Interviewer: What chemical problem does this site pose?

Designer: The target is a bacterial HTH merR-type domain-containing protein. Its site combines a helix bearing tryptophan, cysteine and leucine with the nearby chain end and a loop rich in polar residues. A binder, here a nanobody, has to cover greasy surface while accommodating the charges around it.

Interviewer: The target sequence is: MSKCMIESKPMVDPAGVYSVKRTCAKLEISYKTLRSYRMKGLIQPMNPTTSRRLKYTGQSILDCWSKICLL

The starting nanobody is: QLQLQESGPGLVKPSETLSLTCTVSGGSVSSRGVWWGWIRQPPGKGLEWIGHIDDSGRASYNPSLENRVTISVDTSKNQFSLKLSSVTAADTAVYYCARLSVSSYTGKPSSVRGQGTLVTVSS

The predicted pose of the binder on its target:
């Protein structure tokens, strides 16, 4: 059973800014899984991927979740 | 009860537009709290997200499809559709329409997928 297929809708502020740690917490996934999603184009950070600390908008977290649920 | 049925040509020539329709029965395409999406599976590969319309009516598309994709809704026919322009052999795949709903009571997601339709891009 995939956690991505049965996870609850993330409780985020769409305009909010979330660290990698908090993005993983909201999506209930590991850092490795978040990196995989980023590499597959399912989520994009709001700052360049060369940045020391990647940040994600709440809307990007919701969009990622909806894509995973549809797959 | 809820059913999704893909329809459209199974063969499309290169450079032309792939056009598919998903007919929704047992539910409304205008339902609140639902996402309407298209996914595909090329031969021998995994599922690929094409795009969706979210619960506010906003469309989002896979960047790898380079603005070749349009998803639209026809509420009068209870349908939503996919248009993928300028197709090549790489667009050969089984195409599925899908619905994601979220229970307002539990917050849990539920998805339903059509049976899929093979579209071959060939001369």
């Amino acid at each position: 059973m995939s956690k991505c297929m049965i996870e609850s809708k993330p409780m985020v502020d769409p305009a909010g800014v979330y660290s990698v740690k908090r993005t993983c917490a909201k999506l209930e996934i590991s850092y490795k899984t978040l990196r995989s999603y980023r590499m597959k184009g399912l989520i994009q950070p709001m700052n360049p991927t060369t940045s020391r600390r990647l940040k994600y908008t709440g809307q990007s977290i919701l969009d990622c979740w909806s894509k995973i649920c549809l797959l | 009860q809820l059913q999704l049925q893909e329809s459209g040509p199974g063969l499309v020539k290169p450079s032309e537009t792939l056009s598919l329709t998903c007919t929704v029965s047992g539910g409304s395409v205008s339902s609140r709290g639902v996402w309407w999406g298209w996914i595909r599976q090329p031969p021998g590969k995994g599922l690929e997200w094409i795009g969706h319309i979210d619960d506010s009516g906003r469309a989002s598309y896979n960047p790898s499809l380079e603005n070749r994709v349009t998803i639209s809704v026809d509420t009068s026919k209870n349908q939503f559709s996919l248009k993928l322009s300028s197709v090549t052999a790489a667009d050969t795949a089984v195409y599925y329409c899908a619905r994601l709903s979220v229970s307002s009571y539990t917050g849990k997601p539920s998805s339903v997928r059509g049976q899929g339709t093979l579209v071959t891009v060939s001369s």

Designer: Numbering runs sequentially along each chain, without an antibody scheme. All the structures and binding effects here are computed, and none is measured.

Interviewer: In the binder's CDR3, Ala98 just grazes target Leu70. How does A98Y change predicted affinity?

Designer: It probably lowers it sharply. The mutant has no reliable binding pose, and my inference is that a tyrosine ring cannot fit in the space of a methyl group. The starting sequence remains the working design.

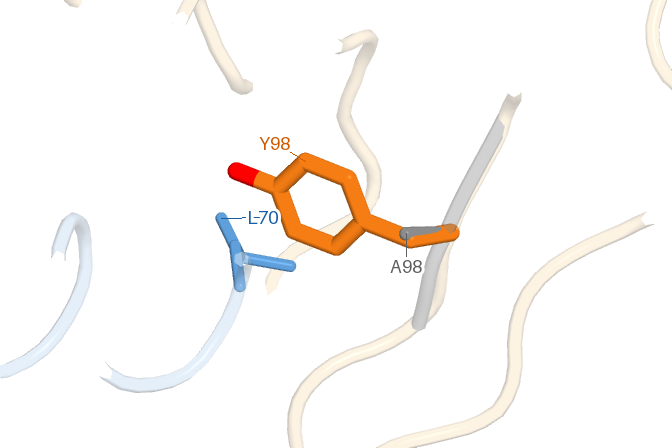
A98Y is overlaid on the earlier pose near target Leu70, with the old side chain gray, the new one orange and the target blue. In every panel, a dashed line is a polar contact in that particular model; some don't hold up in repeat predictions, and the text doesn't count them.

Interviewer: Binder Trp35 in CDR1 rests on target Trp65 and Ser66, and binder Pro109 in CDR3 meets target Glu7, Trp65 and Cys69. Tell me whether W35T with P109W improves affinity.

Designer: No, predicted affinity is about steady, so neither is kept. Thr35 only brushes target Leu70, while Trp109 lies against target Trp65. Binder His52 loses its hydrogen bond to target Ser66, and binder Asp55 its salt bridge to target Lys9. The two mutations may offset each other, but I cannot separate them.

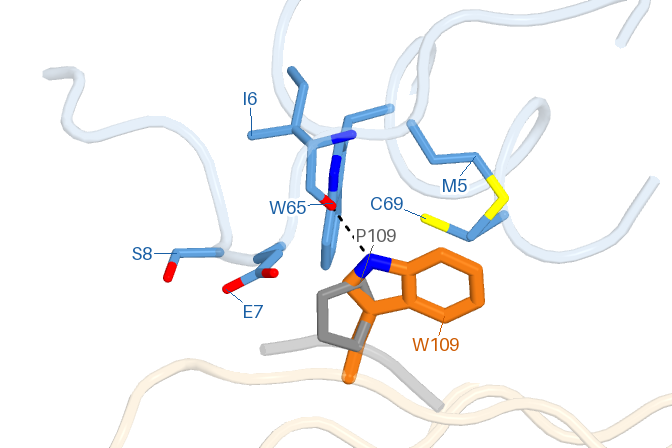
P109W is shown with target Met5, Ile6, Glu7, Ser8, Trp65 and Cys69.

Interviewer: Binder Leu100 in CDR3 nestles among target Trp65, Ser66, Cys69 and Leu70. Is the L100F mutant predicted to be the better binder?

Designer: No, it is predicted far worse, with no convincing pose. Phenylalanine is also hydrophobic, so shape is the likely problem: a flat, rigid ring may not fit this stretch of helix as leucine does.

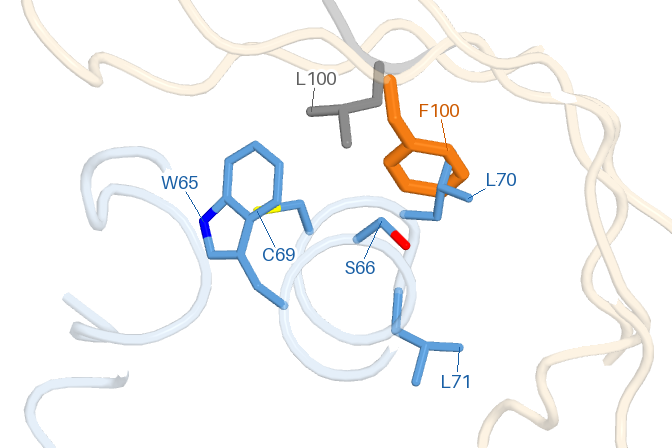
L100F is overlaid on the earlier pose beside target Trp65, Ser66, Cys69, Leu70 and Leu71.

Interviewer: Binder Arg58 in CDR2 touches target Gln59 and forms a salt bridge with target Asp63. Binder Val102 in CDR3 contacts target Trp65. How do R58Q and V102F together change affinity?

Designer: They are expected to lower it greatly, and no dependable pose emerges. The lost charge, the added bulk or both could be responsible.

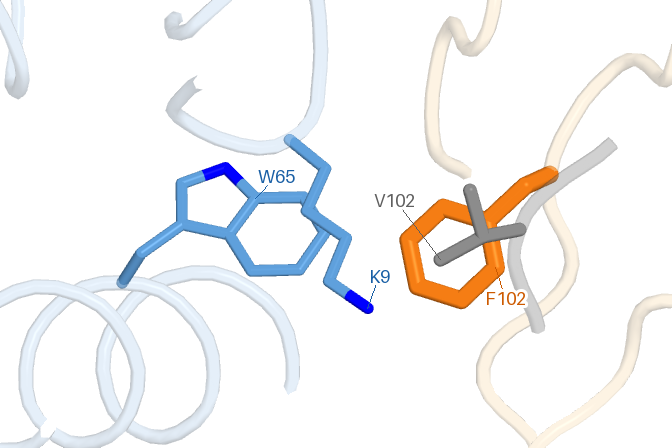
V102F is shown with target Lys9 and Trp65.

Interviewer: Does P109F alone improve affinity, replacing the binder proline that lies against target Glu7, Trp65 and Cys69?

Designer: No, predicted affinity drops steeply, and the binder's placement becomes uncertain. Proline restricts the backbone, so it may help shape CDR3 as well as supply contacts.

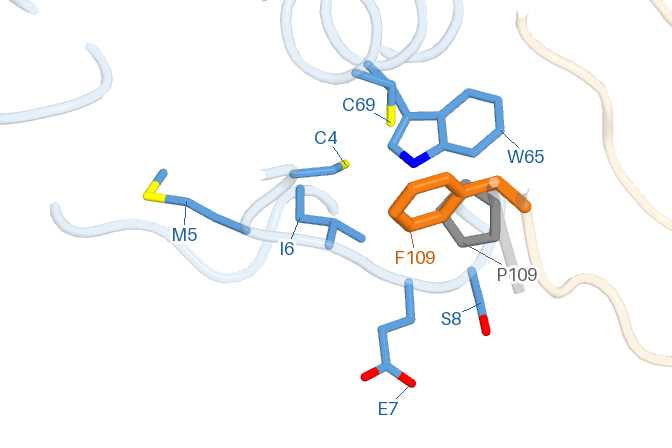
P109F is shown with target Cys4 through Ser8, Trp65 and Cys69.

Interviewer: R58Y replaces the binder's partner for target Gln59 and Asp63, and R99K changes a CDR3 arginine that skims target Leu70. Is this double mutant predicted to bind better?

Designer: No, much worse, without a trustworthy pose. Lysine preserves charge whereas tyrosine gives up the salt bridge, which makes position 58 a suspect, though this pair cannot establish that.

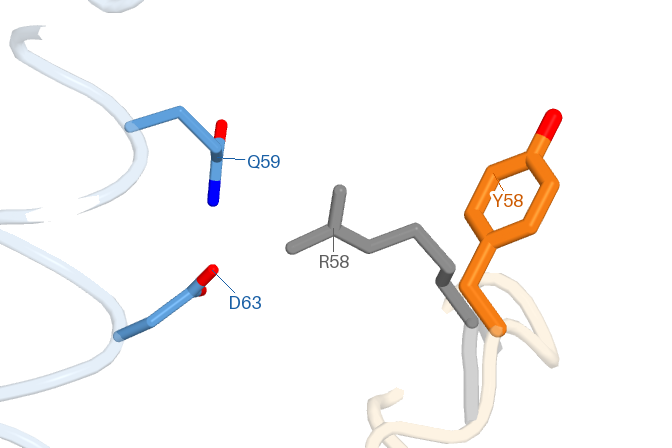
R58Y is overlaid on the earlier pose near target Gln59 and Asp63.

Interviewer: How does P109L change affinity, with leucine replacing the binder proline next to target Glu7, Trp65 and Cys69?

Designer: The prediction is a large decrease, with no clear pose to inspect. Like phenylalanine, leucine suggests that hydrophobicity alone cannot substitute for this proline.

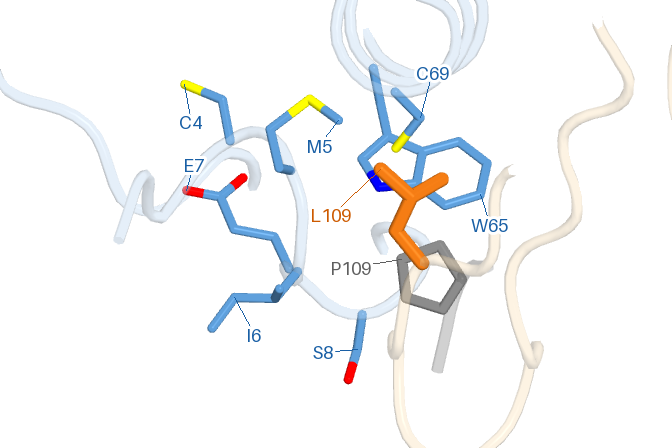
P109L is overlaid on the earlier pose beside target Cys4 through Ser8, Trp65 and Cys69.

Interviewer: R58G removes the binder side chain at target Gln59 and Asp63, while P109Y replaces the one at target Glu7, Trp65 and Cys69. Tell me whether the pair improves affinity.

Designer: No, computed affinity drops. Tyr109 contacts target Glu7, Ser8, Lys9 and Trp65 and hydrogen bonds to the Lys9 backbone, and binder Trp49 picks up target Leu42. However, Gly58 makes no lasting contact, and binder Asp55 loses its bridge to target Lys9. The new contacts apparently fail to repay the losses.

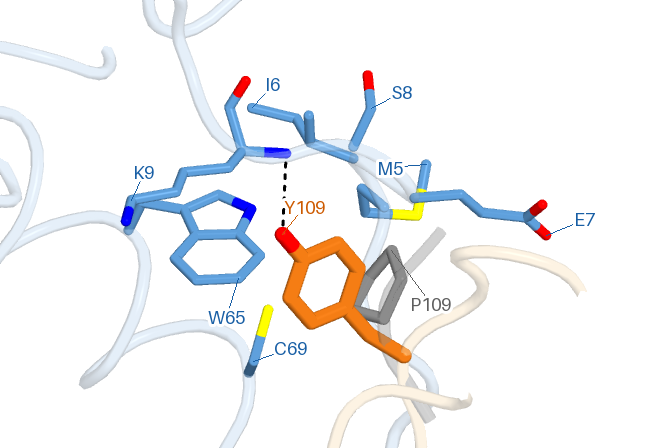
P109Y is shown with target Met5 through Lys9, Trp65 and Cys69.

Interviewer: Binder Gly107 in CDR3 lightly touches target Ser8 and Lys9. Is G107Q predicted to be the better binder?

Designer: No, it is predicted comparable, so glycine stays. Glutamine makes the same faint contacts, suggesting that its side chain finds little to engage.

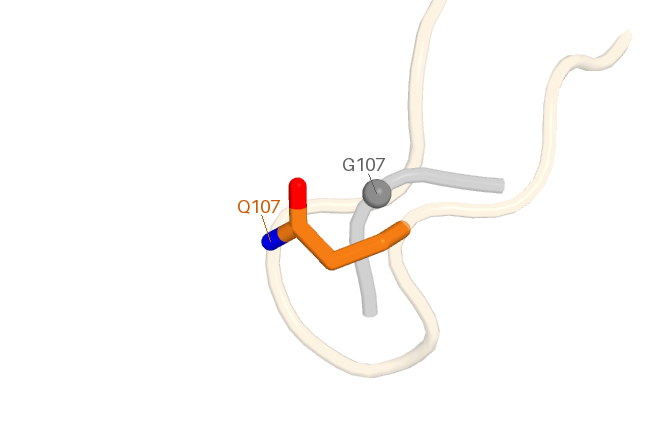
G107Q is shown with no target residue close enough to be drawn.

Interviewer: How does R58L alone change affinity, given the binder arginine's contacts with target Gln59 and Asp63?

Designer: It probably lowers it, and the modelled pose is unreliable. Leucine cannot pair with a carboxylate, so this single mutation suggests that positive charge is useful here.

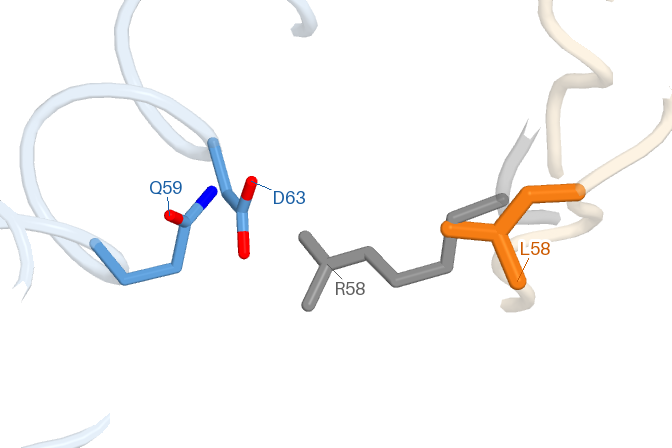
R58L is shown with target Gln59 and Asp63.

Interviewer: Binder Arg99 scarcely reaches target Leu70. Does R99W improve affinity?

Designer: No, predicted affinity drops, and no pose is well supported. That marginal contact doesn't explain the loss, though a bulky indole might disturb the base of CDR3.

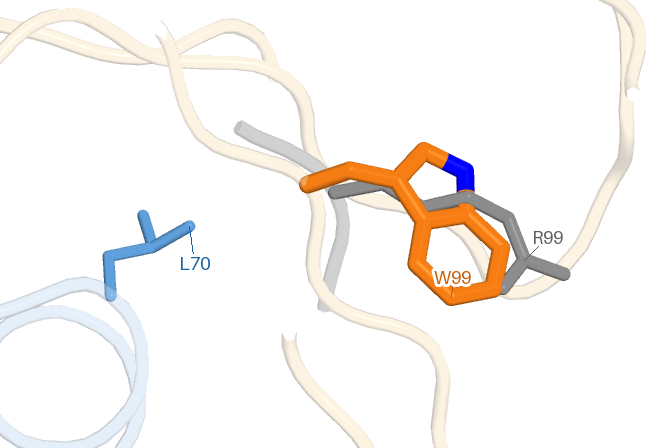
R99W is shown with target Leu70.

Interviewer: R99N changes that same arginine near target Leu70, and S111T changes a CDR3 serine that grazes target Met5 and Cys69. Is this mutant predicted to be the better binder?

Designer: Yes, predicted better, and both mutations enter the working design. Asn99 still hardly meets target Leu70, but Thr111 presses against target Cys69, which binder Pro109 releases. Framework Leu47 gains contact with target Leu71. Threonine's extra methyl may fill a small gap, although either mutation could account for the gain.

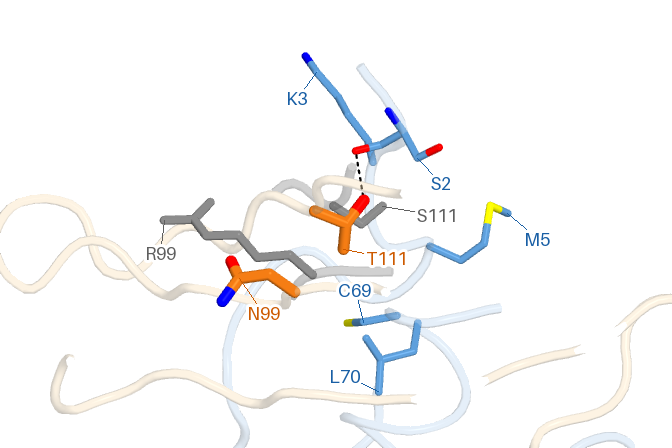
S111T and R99N are shown with target Ser2, Lys3, Met5, Cys69 and Leu70.

Interviewer: With binder Thr111 now against target Cys69, how does T111L change affinity?

Designer: It is expected to lower it severely, leaving no credible pose. Serine and threonine are both small and carry a hydroxyl, so leucine may be too long or lack a needed polar group. Threonine stays.

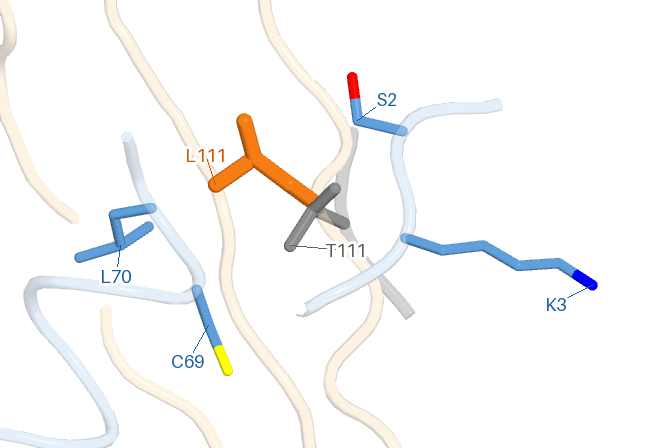
T111L is overlaid on the earlier pose near target Ser2, Lys3, Cys69 and Leu70.

Interviewer: In the working design, binder Trp35 contacts target Lys9, Trp65 and Ser66. Tell me whether W35L improves affinity.

Designer: Yes, predicted affinity improves, and the mutation is carried forward. Leu35 only skims target Ser66, but binder Gly107 gains a backbone-to-backbone hydrogen bond with target Lys9, and binder Pro109 regains target Cys69. Binder Asp54 also no longer sits close to the like charge of target Asp63.

In exchange, binder Asp55 loses its salt bridge to target Lys9, and binder Leu100 its contact with target Trp65. I infer that the smaller side chain lets the surrounding loops settle more favorably.

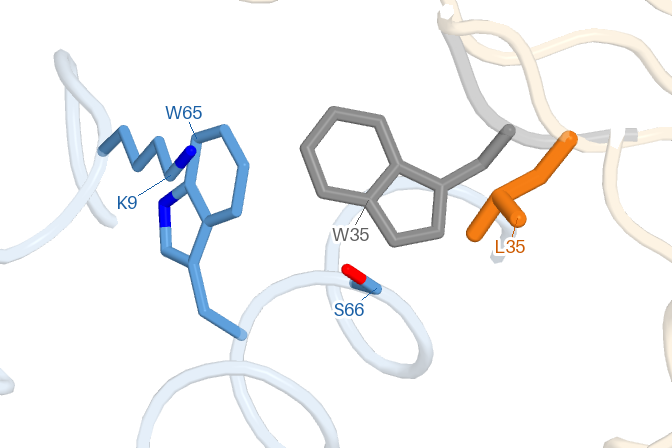
W35L is shown with target Lys9, Trp65 and Ser66.

Interviewer: Binder Ser60 in CDR2 has no consistent contact with the target. Is S60L predicted to be the better binder?

Designer: Yes, predicted better, and it joins the working design. Leu60 lies against target Asp63, and binder Arg58 recovers its salt bridge to that aspartate, which is missing from the preceding model. Leucine beside an acid seems an odd match, but it may position the ion pair or partly shield it from water.

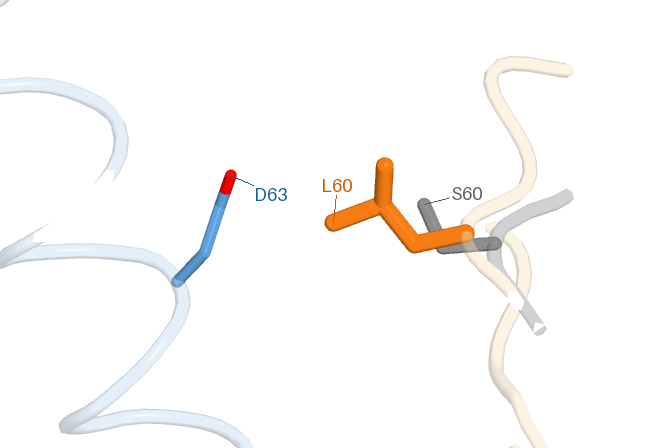
S60L is shown with target Asp63.

Interviewer: Binder Arg58 now touches target Gln59 and pairs with target Asp63. How does R58K change predicted affinity?

Designer: It probably leaves it about unchanged, so arginine stays. Lys58 holds no steady contact, and binder Pro109 loses a contact with target Cys4. Since the earlier leucine fares worse, positive charge nearby may matter more than a fixed salt bridge.

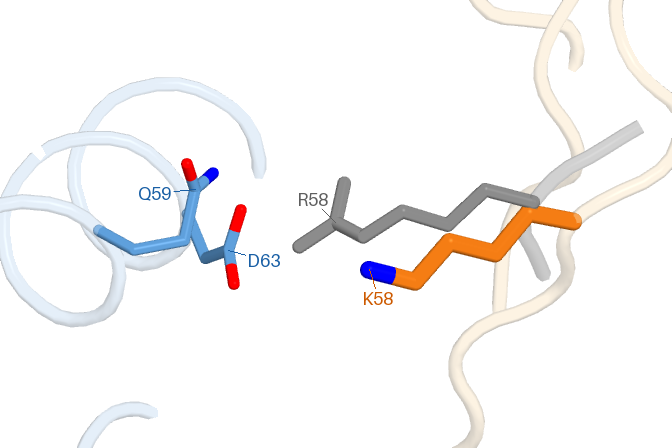
R58K is shown with target Gln59 and Asp63.

Interviewer: Which design comes out best overall?

Designer: The one carrying W35L, S60L, R99N and S111T. It is predicted to bind far better than the start, with moderate confidence in the modelled interface.

Its sequence is: QLQLQESGPGLVKPSETLSLTCTVSGGSVSSRGVLWGWIRQPPGKGLEWIGHIDDSGRALYNPSLENRVTISVDTSKNQFSLKLSSVTAADTAVYYCANLSVSSYTGKPSTVRGQGTLVTVSS

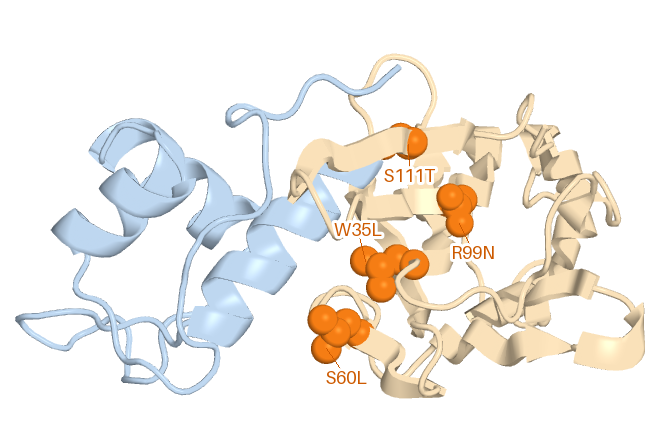
The whole final complex shows the target in pale blue and the binder in pale orange, with side chains that differ from the start as orange spheres.

Interviewer: What does this target want from a binder?

Designer: The predictions favor compact nonpolar side chains along its helix. Binder Leu100 covers target Ser66, Cys69 and Leu70, binder Val102 meets target Lys9 and Trp65, and binder Pro109 spans target Cys4, Trp65 and Cys69. Framework Ile39, Leu47 and Trp49 surround target Leu71, while binder His52 rests on target Leu70.

Hydrogen bonds to the target's backbone border that patch, running from binder Gly107, Thr111 and Arg113 to target Lys9, Cys69 and Leu71, respectively. Near target Asp63, the predictions favor a positive charge at binder position 58 with leucine at 60. They also prefer leucine to tryptophan at 35, and support Asn99 and Thr111 as a pair.

They argue against aromatic rings at binder positions 98, 99 and 100, leucine at 111, and removing the charge at 58. Pro109 is best kept, since its only tolerated replacement is tryptophan accompanied by W35T.